Target, the bacterial bifunctional protein PyrR: MGETQNILNAADIDRILKRMAQEILEAHKGAPIALIGIHTRGVYLARRLQQNIKAFEATELPVGEIDITLYRDDWTQLTPHPVVKTTQIPFSVNGKRIVLVDDVLYTGRTIRAAMDAIVDFGRPGRIELAVLIDRGHRELPIQSNYTGQCIRTGKTDMINVLLKECDQEDRVVLEIR

Starting design, a 76-residue minibinder: NKREERLAEYHYQLLEQLAVIFEHVLKNPEVRLSERSLKRYQRILDYIGKRHPNNPRIQKKVKKLRRYLEKIKKRQ

Computed backbone of the complex, before any changes:
């Protein structure tokens, strides 16, 4: 049984997402952008960023959703939680600045898979990455453009991002194993 | 058995995801799939078809998606 640490509470997550929304707005200064969330929690985070941007500049960005299961190396295997969500990109990605959103950046393999999925839908002009938590341990040359918080972890540690939309509370928990 | 039924449902959900992709590509002639993506999708269809030879729902879906994939390949 390992040690558990609360890293972020609901107020922390709200504050961080507002900061990230401002960073995205500042970086793009009126250029057309769209958000694409990686299922499941990346989608909820993308929608929260959309709402923050709407509140700040009265602009409602398009939001898409992707499931990356088809692009994982282990897609043949039945995982403990084998839920395949719907990919929905109800806008053209061609020439757009895409901000890809996920909850945790780890090895980078999920992000590589998400980029493969996006390019099957067209030719984006630019893909950027926003993550709530960067936990390190990259295996690919992938870096987020907008990062909520960097946390030093061991490879066997667990980062759990809990969001009200699916977990009834907002919290980030580190489990040291 | 329950594990086999869960696997079949999971693989069917993957086929539904492929259907979304193939329909998008067929609707949008300017979208071209990379050779890597075409090989990936072919391998997925072949694996799922072989894995569930006696599942009529899966077999029907795989057959339909193979026809879509061939149409995409010929267009490119």
């Amino acid at each position: 049984m390992g040690e558990t640490q609360n890293i972020l509470n609901a107020a922390d997550i709200d504050r961080i997402l507002k900061r990230m929304a401002q960073e995205i707005l500042e970086a793009h200064k009126g250029a057309p952008i769209a958000l694409i969330g990686i299922h499941t929690r990346g989608v909820y985070l993308a929608r929260r960023l959309q709402q923050n941007i709407k509140a700040f500049e009265a602009t409602e960005l398009p939001v898409g959703e992707i499931d990356i299961t088809l692009y994982r190396d282990d897609w043949t295997q039945l995982t403990p939680h084998p839920v395949v969500k719907t990919t929905q990109i109800p806008f053209s990605v061609n020439g757009k600045r895409i901000v890809l959103v996920d909850d945790v950046l780890y090895t980078g393999r999920t992000i590589r898979a998400a980029m493969d999925a996006i390019v099957d839908f067209g030719r984006p002009g630019r893909i950027e990455l926003a993550v709530l938590i960067d936990r390190g341990h990259r295996e690919l040359p992938i870096q987020s453009n907008y990062t909520g918080q960097c946390i030093r972890t061991g490879k066997t540690d667990m980062i759990n991002v809990l969001l009200k939309e699916c977990d009834q509370e907002d919290r980030v928990v580190l489990e040291i194993r | 058995n329950k594990r086999e039924e869960r696997l079949a449902e999971y693989h069917y959900q993957l086929l539904e995801q492929l259907a979304v992709i193939f329909e998008h590509v067929l609707k949008n002639p300017e979208v071209r799939l990379s050779e890597r993506s075409l090989k990936r999708y072919q391998r997925i269809l072949d694996y799922i078809g072989k894995r569930h030879p006696n599942n009529p729902r899966i077999q029907k879906k795989v057959k339909k998606l193979r026809r879509y994939l061939e149409k995409i390949k010929k267009r490119q």

The site includes a hydrophobic patch formed by target Leu70, Trp75 and Val84, and a second region where target Tyr71 and Phe121 adjoin Arg112, Asp116 and Asp120. The binder covers both with helices 1 and 2 and their connecting loop. All structures and binding effects described here are predicted by computation rather than measured.

## Mutant 1: Q13R, R66Q

Binder Gln13, in helix 1, packs against target Val84 and hydrogen-bonds to its backbone, while Arg66, in helix 3, makes no lasting contact. Together, Q13R and R66Q are predicted to benefit binding. Arg13 keeps the packing without the hydrogen bond, and Gln66 stays off the interface, so the contacts do not explain the gain. Both changes are carried forward.

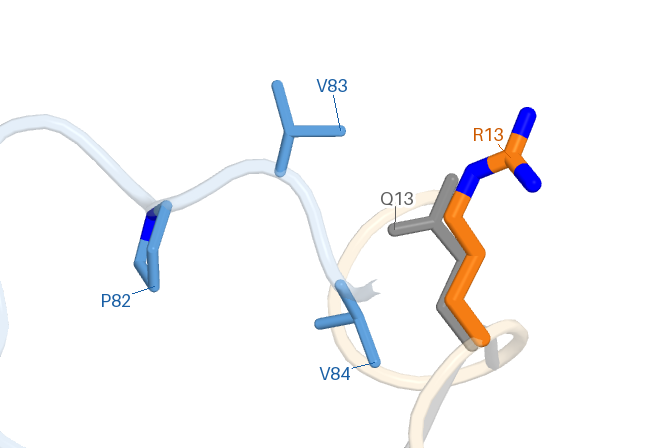
Q13R beside target Pro82, Val83 and Val84, with the old side chain gray, the new one orange and target residues blue. Throughout, dashed lines are the polar contacts of just the one model drawn; the text goes by what most predictions agree on, which may be fewer bonds.

## Mutant 2: L33M

Binder Leu33, in the loop, rests against target Asp120. With L33M, the modelled binder underperforms the best design so far. Met33 only grazes Asp120, suggesting that branched leucine fits here better than flexible methionine. Leu33 is kept.

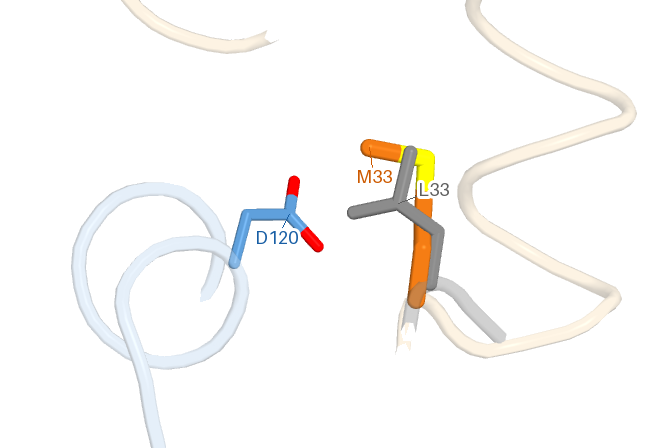
L33M beside target Asp120.

## Mutant 3: I21L, R36Y, I48D

Binder Ile21, in helix 1, touches target Phe121. In helix 2, Arg36 lies near the like charge of target Arg112, and Ile48 touches target Trp75. The three changes are predicted to destabilize the complex and are dropped. Leu21 adds contact with target Asp120, but Tyr36 finds no steady partner, Asp48 scarcely reaches Trp75, and binder Arg40 loses its salt bridge to target Asp116. A carboxylate beside the indole ring is one plausible cost.

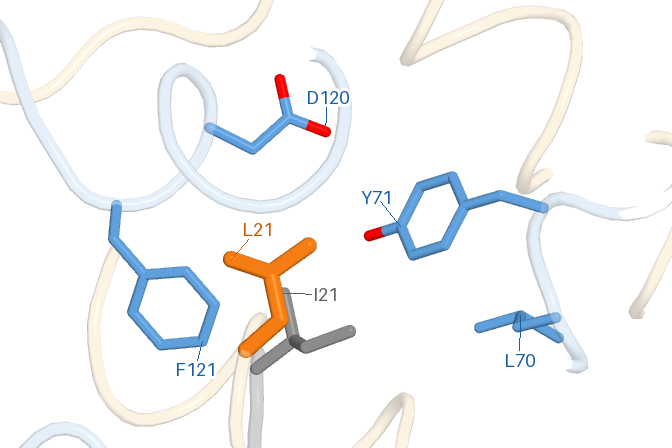
I21L with target Leu70, Tyr71, Asp120 and Phe121.

## Mutant 4: Q17N, I48R

Binder Gln17, in helix 1, contacts target Asp67, Leu70 and Val84 and hydrogen-bonds to Thr87; binder Ile48 meets target Trp75. Introduced together, Q17N and I48R compromise the predicted affinity, and neither is kept. Asn17 bonds to the backbone of target Lys85 and Thr87, while Arg48 still touches Trp75. Lost packing at position 17 or a charge beside the hydrophobic patch could be responsible.

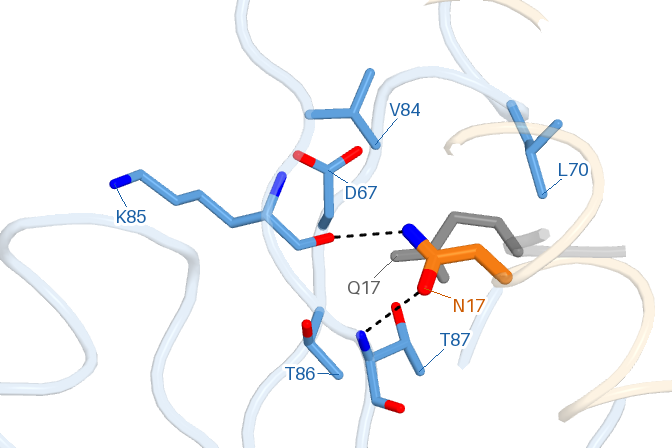
Q17N with target Asp67, Leu70 and Val84 through Thr87.

## Mutant 5: H24R

Binder His24, in helix 1, lies against target Phe121 and hydrogen-bonds to its backbone. H24R is predicted to weaken binding greatly. Arg24 gives up both interactions and bonds to the backbone of target Ile89 instead. The compact imidazole probably fits beside Phe121 better than a long, charged side chain. His24 stays.

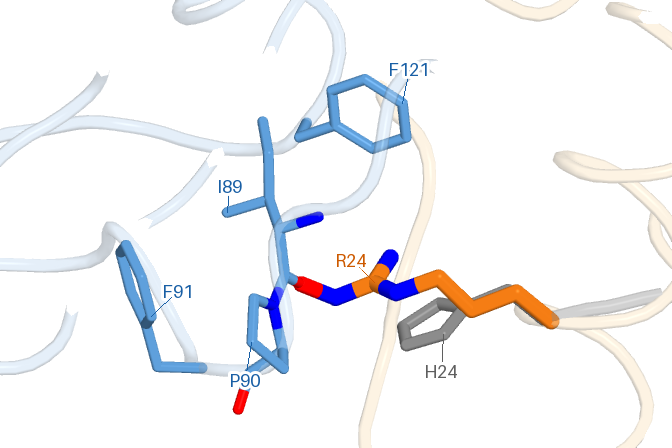
H24R with target Ile89, Pro90, Phe91 and Phe121, the old binder superimposed on the new pose.

## Mutant 6: Y10Q, L14E, Y47W

In helix 1, binder Tyr10 contacts target Thr69, His81, Pro82 and Val84 and bonds to the Trp75 backbone, while binder Leu14 sits among target Thr69, Leu70, Trp75 and Val84. Tyr47, in helix 2, covers target Trp75 and Thr76. The combined changes are predicted to harm binding and are discarded. Gln10 contacts only His81, Glu14 hydrogen-bonds to Trp75, and Trp47 trades Thr76 for target Leu78. Burying glutamate in the hydrophobic patch may cost more than its hydrogen bond returns.

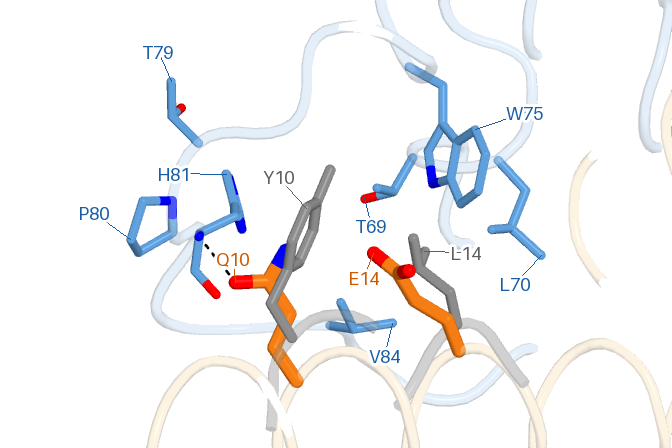
Y10Q and L14E with target residues including Thr69, Leu70, Trp75, His81 and Val84.

## Mutant 7: I44V

Binder Ile44, in helix 2, contacts target Leu70 and Trp75. With I44V, the binder is predicted to outperform the best design so far. Val44 has the same partners, so the contacts offer no clear reason, although the smaller side chain may fit with less crowding. The change is carried forward.

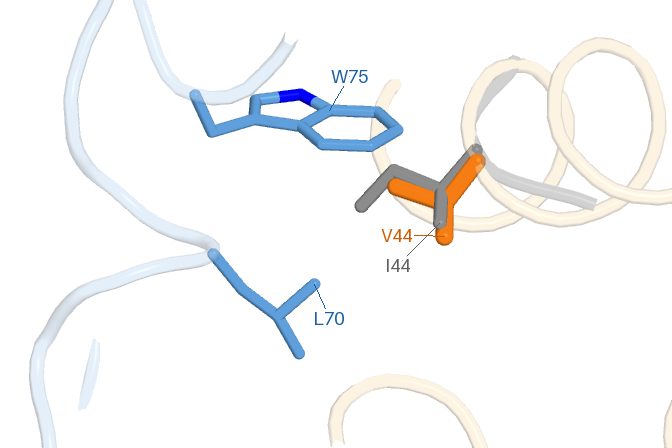
I44V beside target Leu70 and Trp75.

## Mutant 8: H24Y, I48F

Binder His24 engages target Phe121, and binder Ile48 leans on target Trp75. H24Y with I48F strongly destabilizes the modelled complex, and both are dropped. Tyr24 still touches Phe121 but shifts its hydrogen bond to the backbone of target Phe91. Phe48 stays on Trp75, whereas binder Leu14 loses contact with that tryptophan. Either larger side chain could be disturbing the fit.

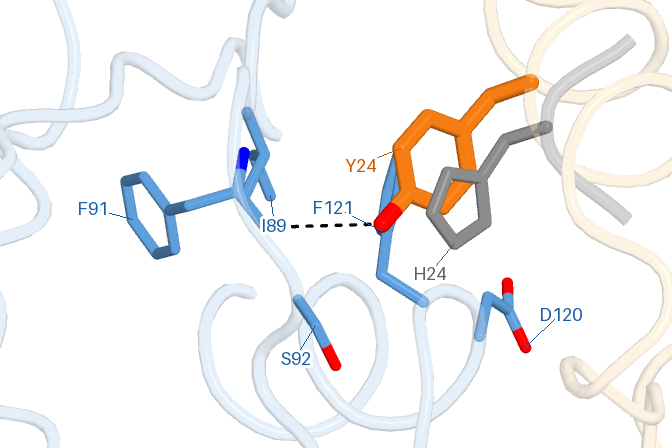
H24Y with target Ile89, Phe91, Ser92, Asp120 and Phe121.

## Mutant 9: Q17N, S37H

Binder Gln17 now touches target Leu70 and hydrogen-bonds to Thr87 and the Asp67 backbone. Binder Ser37, in helix 2, hydrogen-bonds to target Asp120. Introducing Q17N and S37H severely compromises the expected affinity, so neither is retained. Asn17 again bonds to the target backbone at Lys85 and Thr87, and His37 bonds to target Asp116 as well as Asp120. These contacts do not account for the loss, though histidine may be too bulky here.

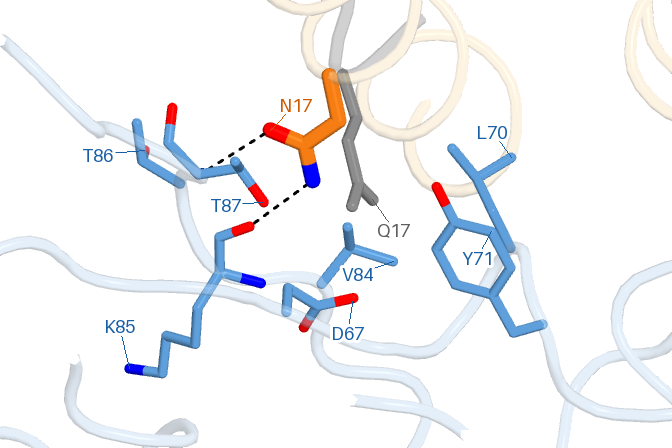
Q17N with target Asp67, Leu70, Tyr71 and Val84 through Thr87.

## Mutant 10: V31I

Binder Val31, in the loop, lies against target Phe121 and Gly122. V31I is predicted to leave binding essentially unchanged. Ile31 touches the same residues, so its extra carbon appears to add little. Val31 remains.

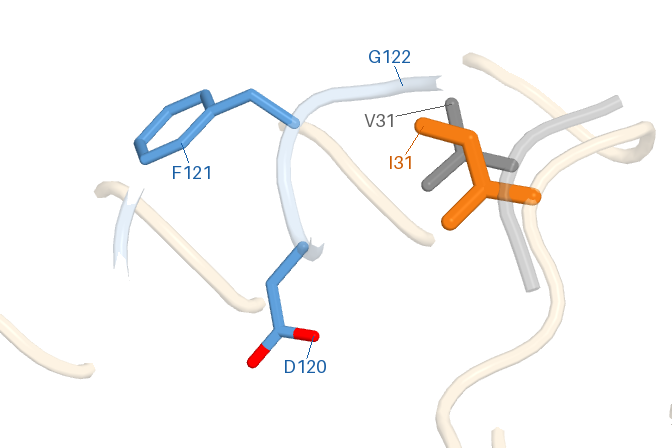
V31I beside target Asp120, Phe121 and Gly122.

## Mutant 11: R36K

In the best design so far, binder Arg36 forms a salt bridge with target Asp116. Predicted affinity after R36K is about the same. Lys36 makes only marginal contact with Asp116, suggesting that the bridge contributes little, perhaps because target Arg112 nearby offsets the attraction. Arg36 is kept.

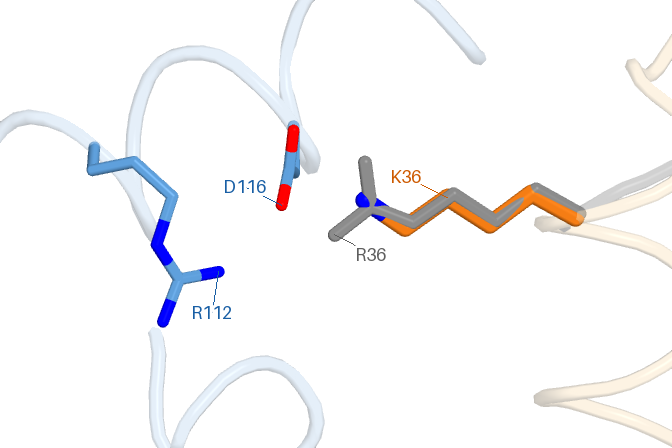
R36K with target Arg112 and Asp116.

## Mutant 12: Y10Q, Q17N, Y41F

Binder Tyr10 spans target Thr69, Trp75, His81, Pro82 and Val84, and binder Gln17 reaches target Asp67, Leu70 and Thr87. Tyr41, in helix 2, packs and hydrogen-bonds with target Tyr71 and Asp120. This combination is predicted to benefit binding, and all three changes are carried forward.

Gln10 touches His81 and bonds to the Val84 backbone. Asn17 bonds to the backbone of target Lys85 and Thr87 and rests against Thr86 and Thr87. Phe41 keeps the ring packing without the hydroxyl's hydrogen bonds. The two amides may suit the exposed backbone of this target loop, while phenylalanine avoids desolvating a hydroxyl. No single change can be credited, and Y10Q and Q17N have both appeared in less favorable combinations.

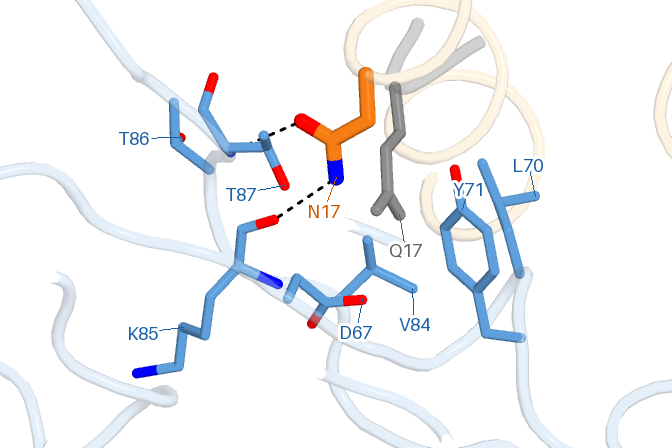
Q17N beside target Val84 through Thr87, with Asp67, Leu70 and Tyr71.

## Mutant 13: Q10T

Binder Gln10 contacts target His81 and the Val84 backbone. With Q10T, the modelled binder performs like the best design so far. Thr10 loses the hydrogen bond and only brushes target His81, Pro82 and Val84, which suggests that this bond is dispensable. Gln10 stays.

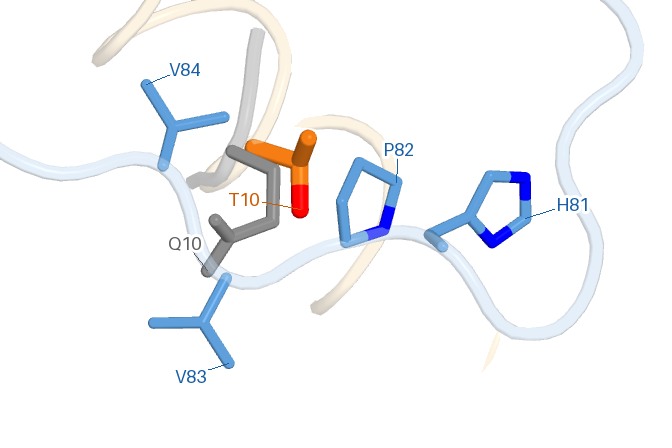
Q10T with target His81 through Val84.

## Mutant 14: N17Q, H24Y, F41Y

Binder Asn17 holds target Lys85 through Thr87, His24 engages target Phe121, and Phe41 meets target Tyr71 and Asp120. The two reversions together with H24Y are predicted to destabilize the complex greatly and are discarded. Gln17 touches only target Leu70, Tyr41 regains its hydrogen bonds, and binder Glu30 loses one to target Asn94. Tyr24 keeps both Phe121 interactions this time, so the cause may be its bulk or the loss of the bonds made by Asn17.

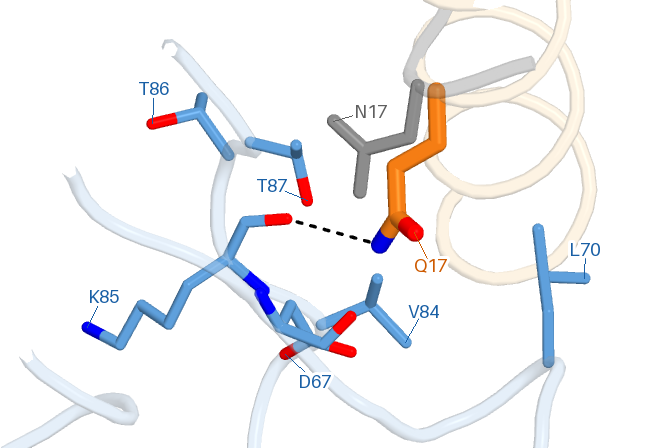
N17Q with target Asp67, Leu70 and Val84 through Thr87.

## Mutant 15: L14K

Binder Leu14 nestles among target Thr69, Leu70, Trp75 and Val84. Introduced alone, L14K severely compromises the predicted affinity. Lys14 bonds to the Trp75 backbone but no longer packs against that residue or Thr69. As with glutamate earlier, a charge seems poorly suited to this hydrophobic patch. Leu14 is retained.

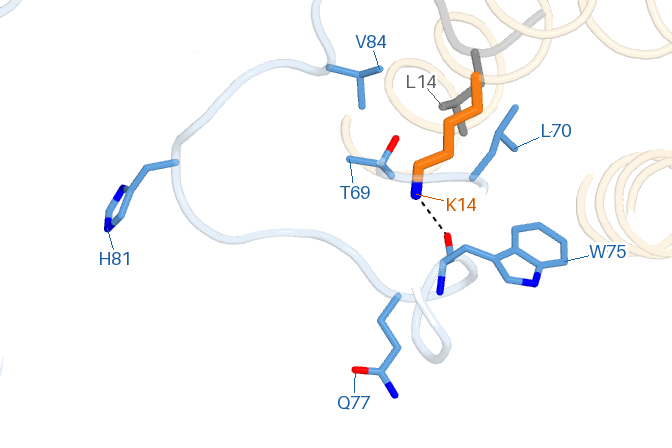
L14K with target residues including Thr69, Leu70, Trp75 and Val84.

## Mutant 16: R13V, L33R, Y47H

Binder Arg13 now both touches target Val84 and bonds to its backbone. Leu33 contacts target Asp120, and Tyr47 covers target Trp75 and Thr76. The changes are predicted to weaken binding greatly and are dropped. Val13 loses the hydrogen bond, Arg33 gains one to the Asp120 backbone, and His47 keeps the same partners. Binder Val31 also parts from target Phe121, and binder Arg40 loses its salt bridge, so a disturbed fit around the loop may contribute.

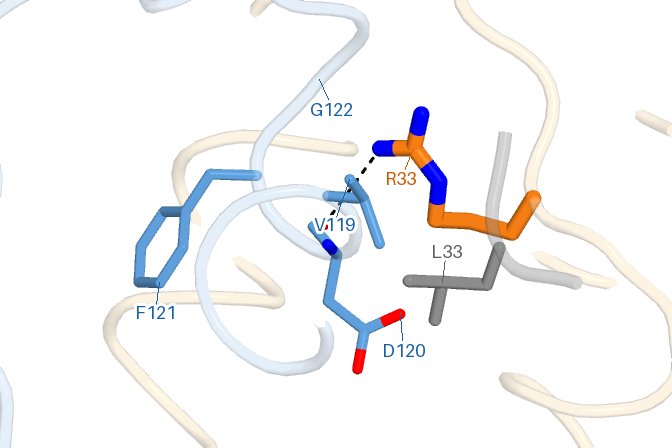
L33R beside target Val119 through Gly122.

## Final design

The best design overall is mutant 12, which carries Y10Q, Q13R, Q17N, Y41F, I44V and R66Q. It is predicted to bind far better than the starting design, and its interface is modelled with confidence.

Final sequence: NKREERLAEQHYRLLENLAVIFEHVLKNPEVRLSERSLKRFQRVLDYIGKRHPNNPRIQKKVKKLQRYLEKIKKRQ

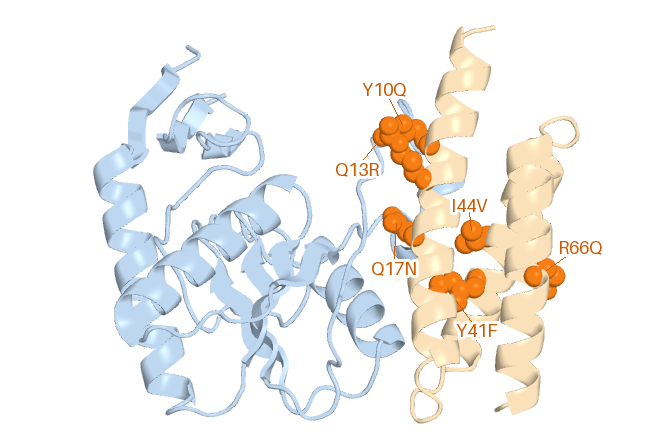
The final complex, with the target pale blue, the binder pale orange and side chains that differ from the start as orange spheres.

## What the target wants from a binder

The predictions favor nonpolar side chains against target Leu70 and Trp75: leucine rather than a charged residue at binder position 14, and valine over isoleucine at 44. Near target Asp120 and Phe121, they favor binder His24 and Leu33. Each of these preferences is supported by a single change, and every replacement of His24 accompanies a large predicted loss.

Binder Arg13 and Asn17, which bond to the target loop backbone, and Phe41, against target Tyr71, are favored only as parts of combinations. Likewise, the case for keeping binder Ile21, Ser37, Tyr47 and Ile48 rests on mutants with several changes. Binder positions 10, 31 and 36 tolerate threonine, isoleucine and lysine, respectively.

Overall, the predictions argue against placing charge on the hydrophobic patch or enlarging binder residues 24, 33 and possibly 37, even when the new side chain makes a new hydrogen bond.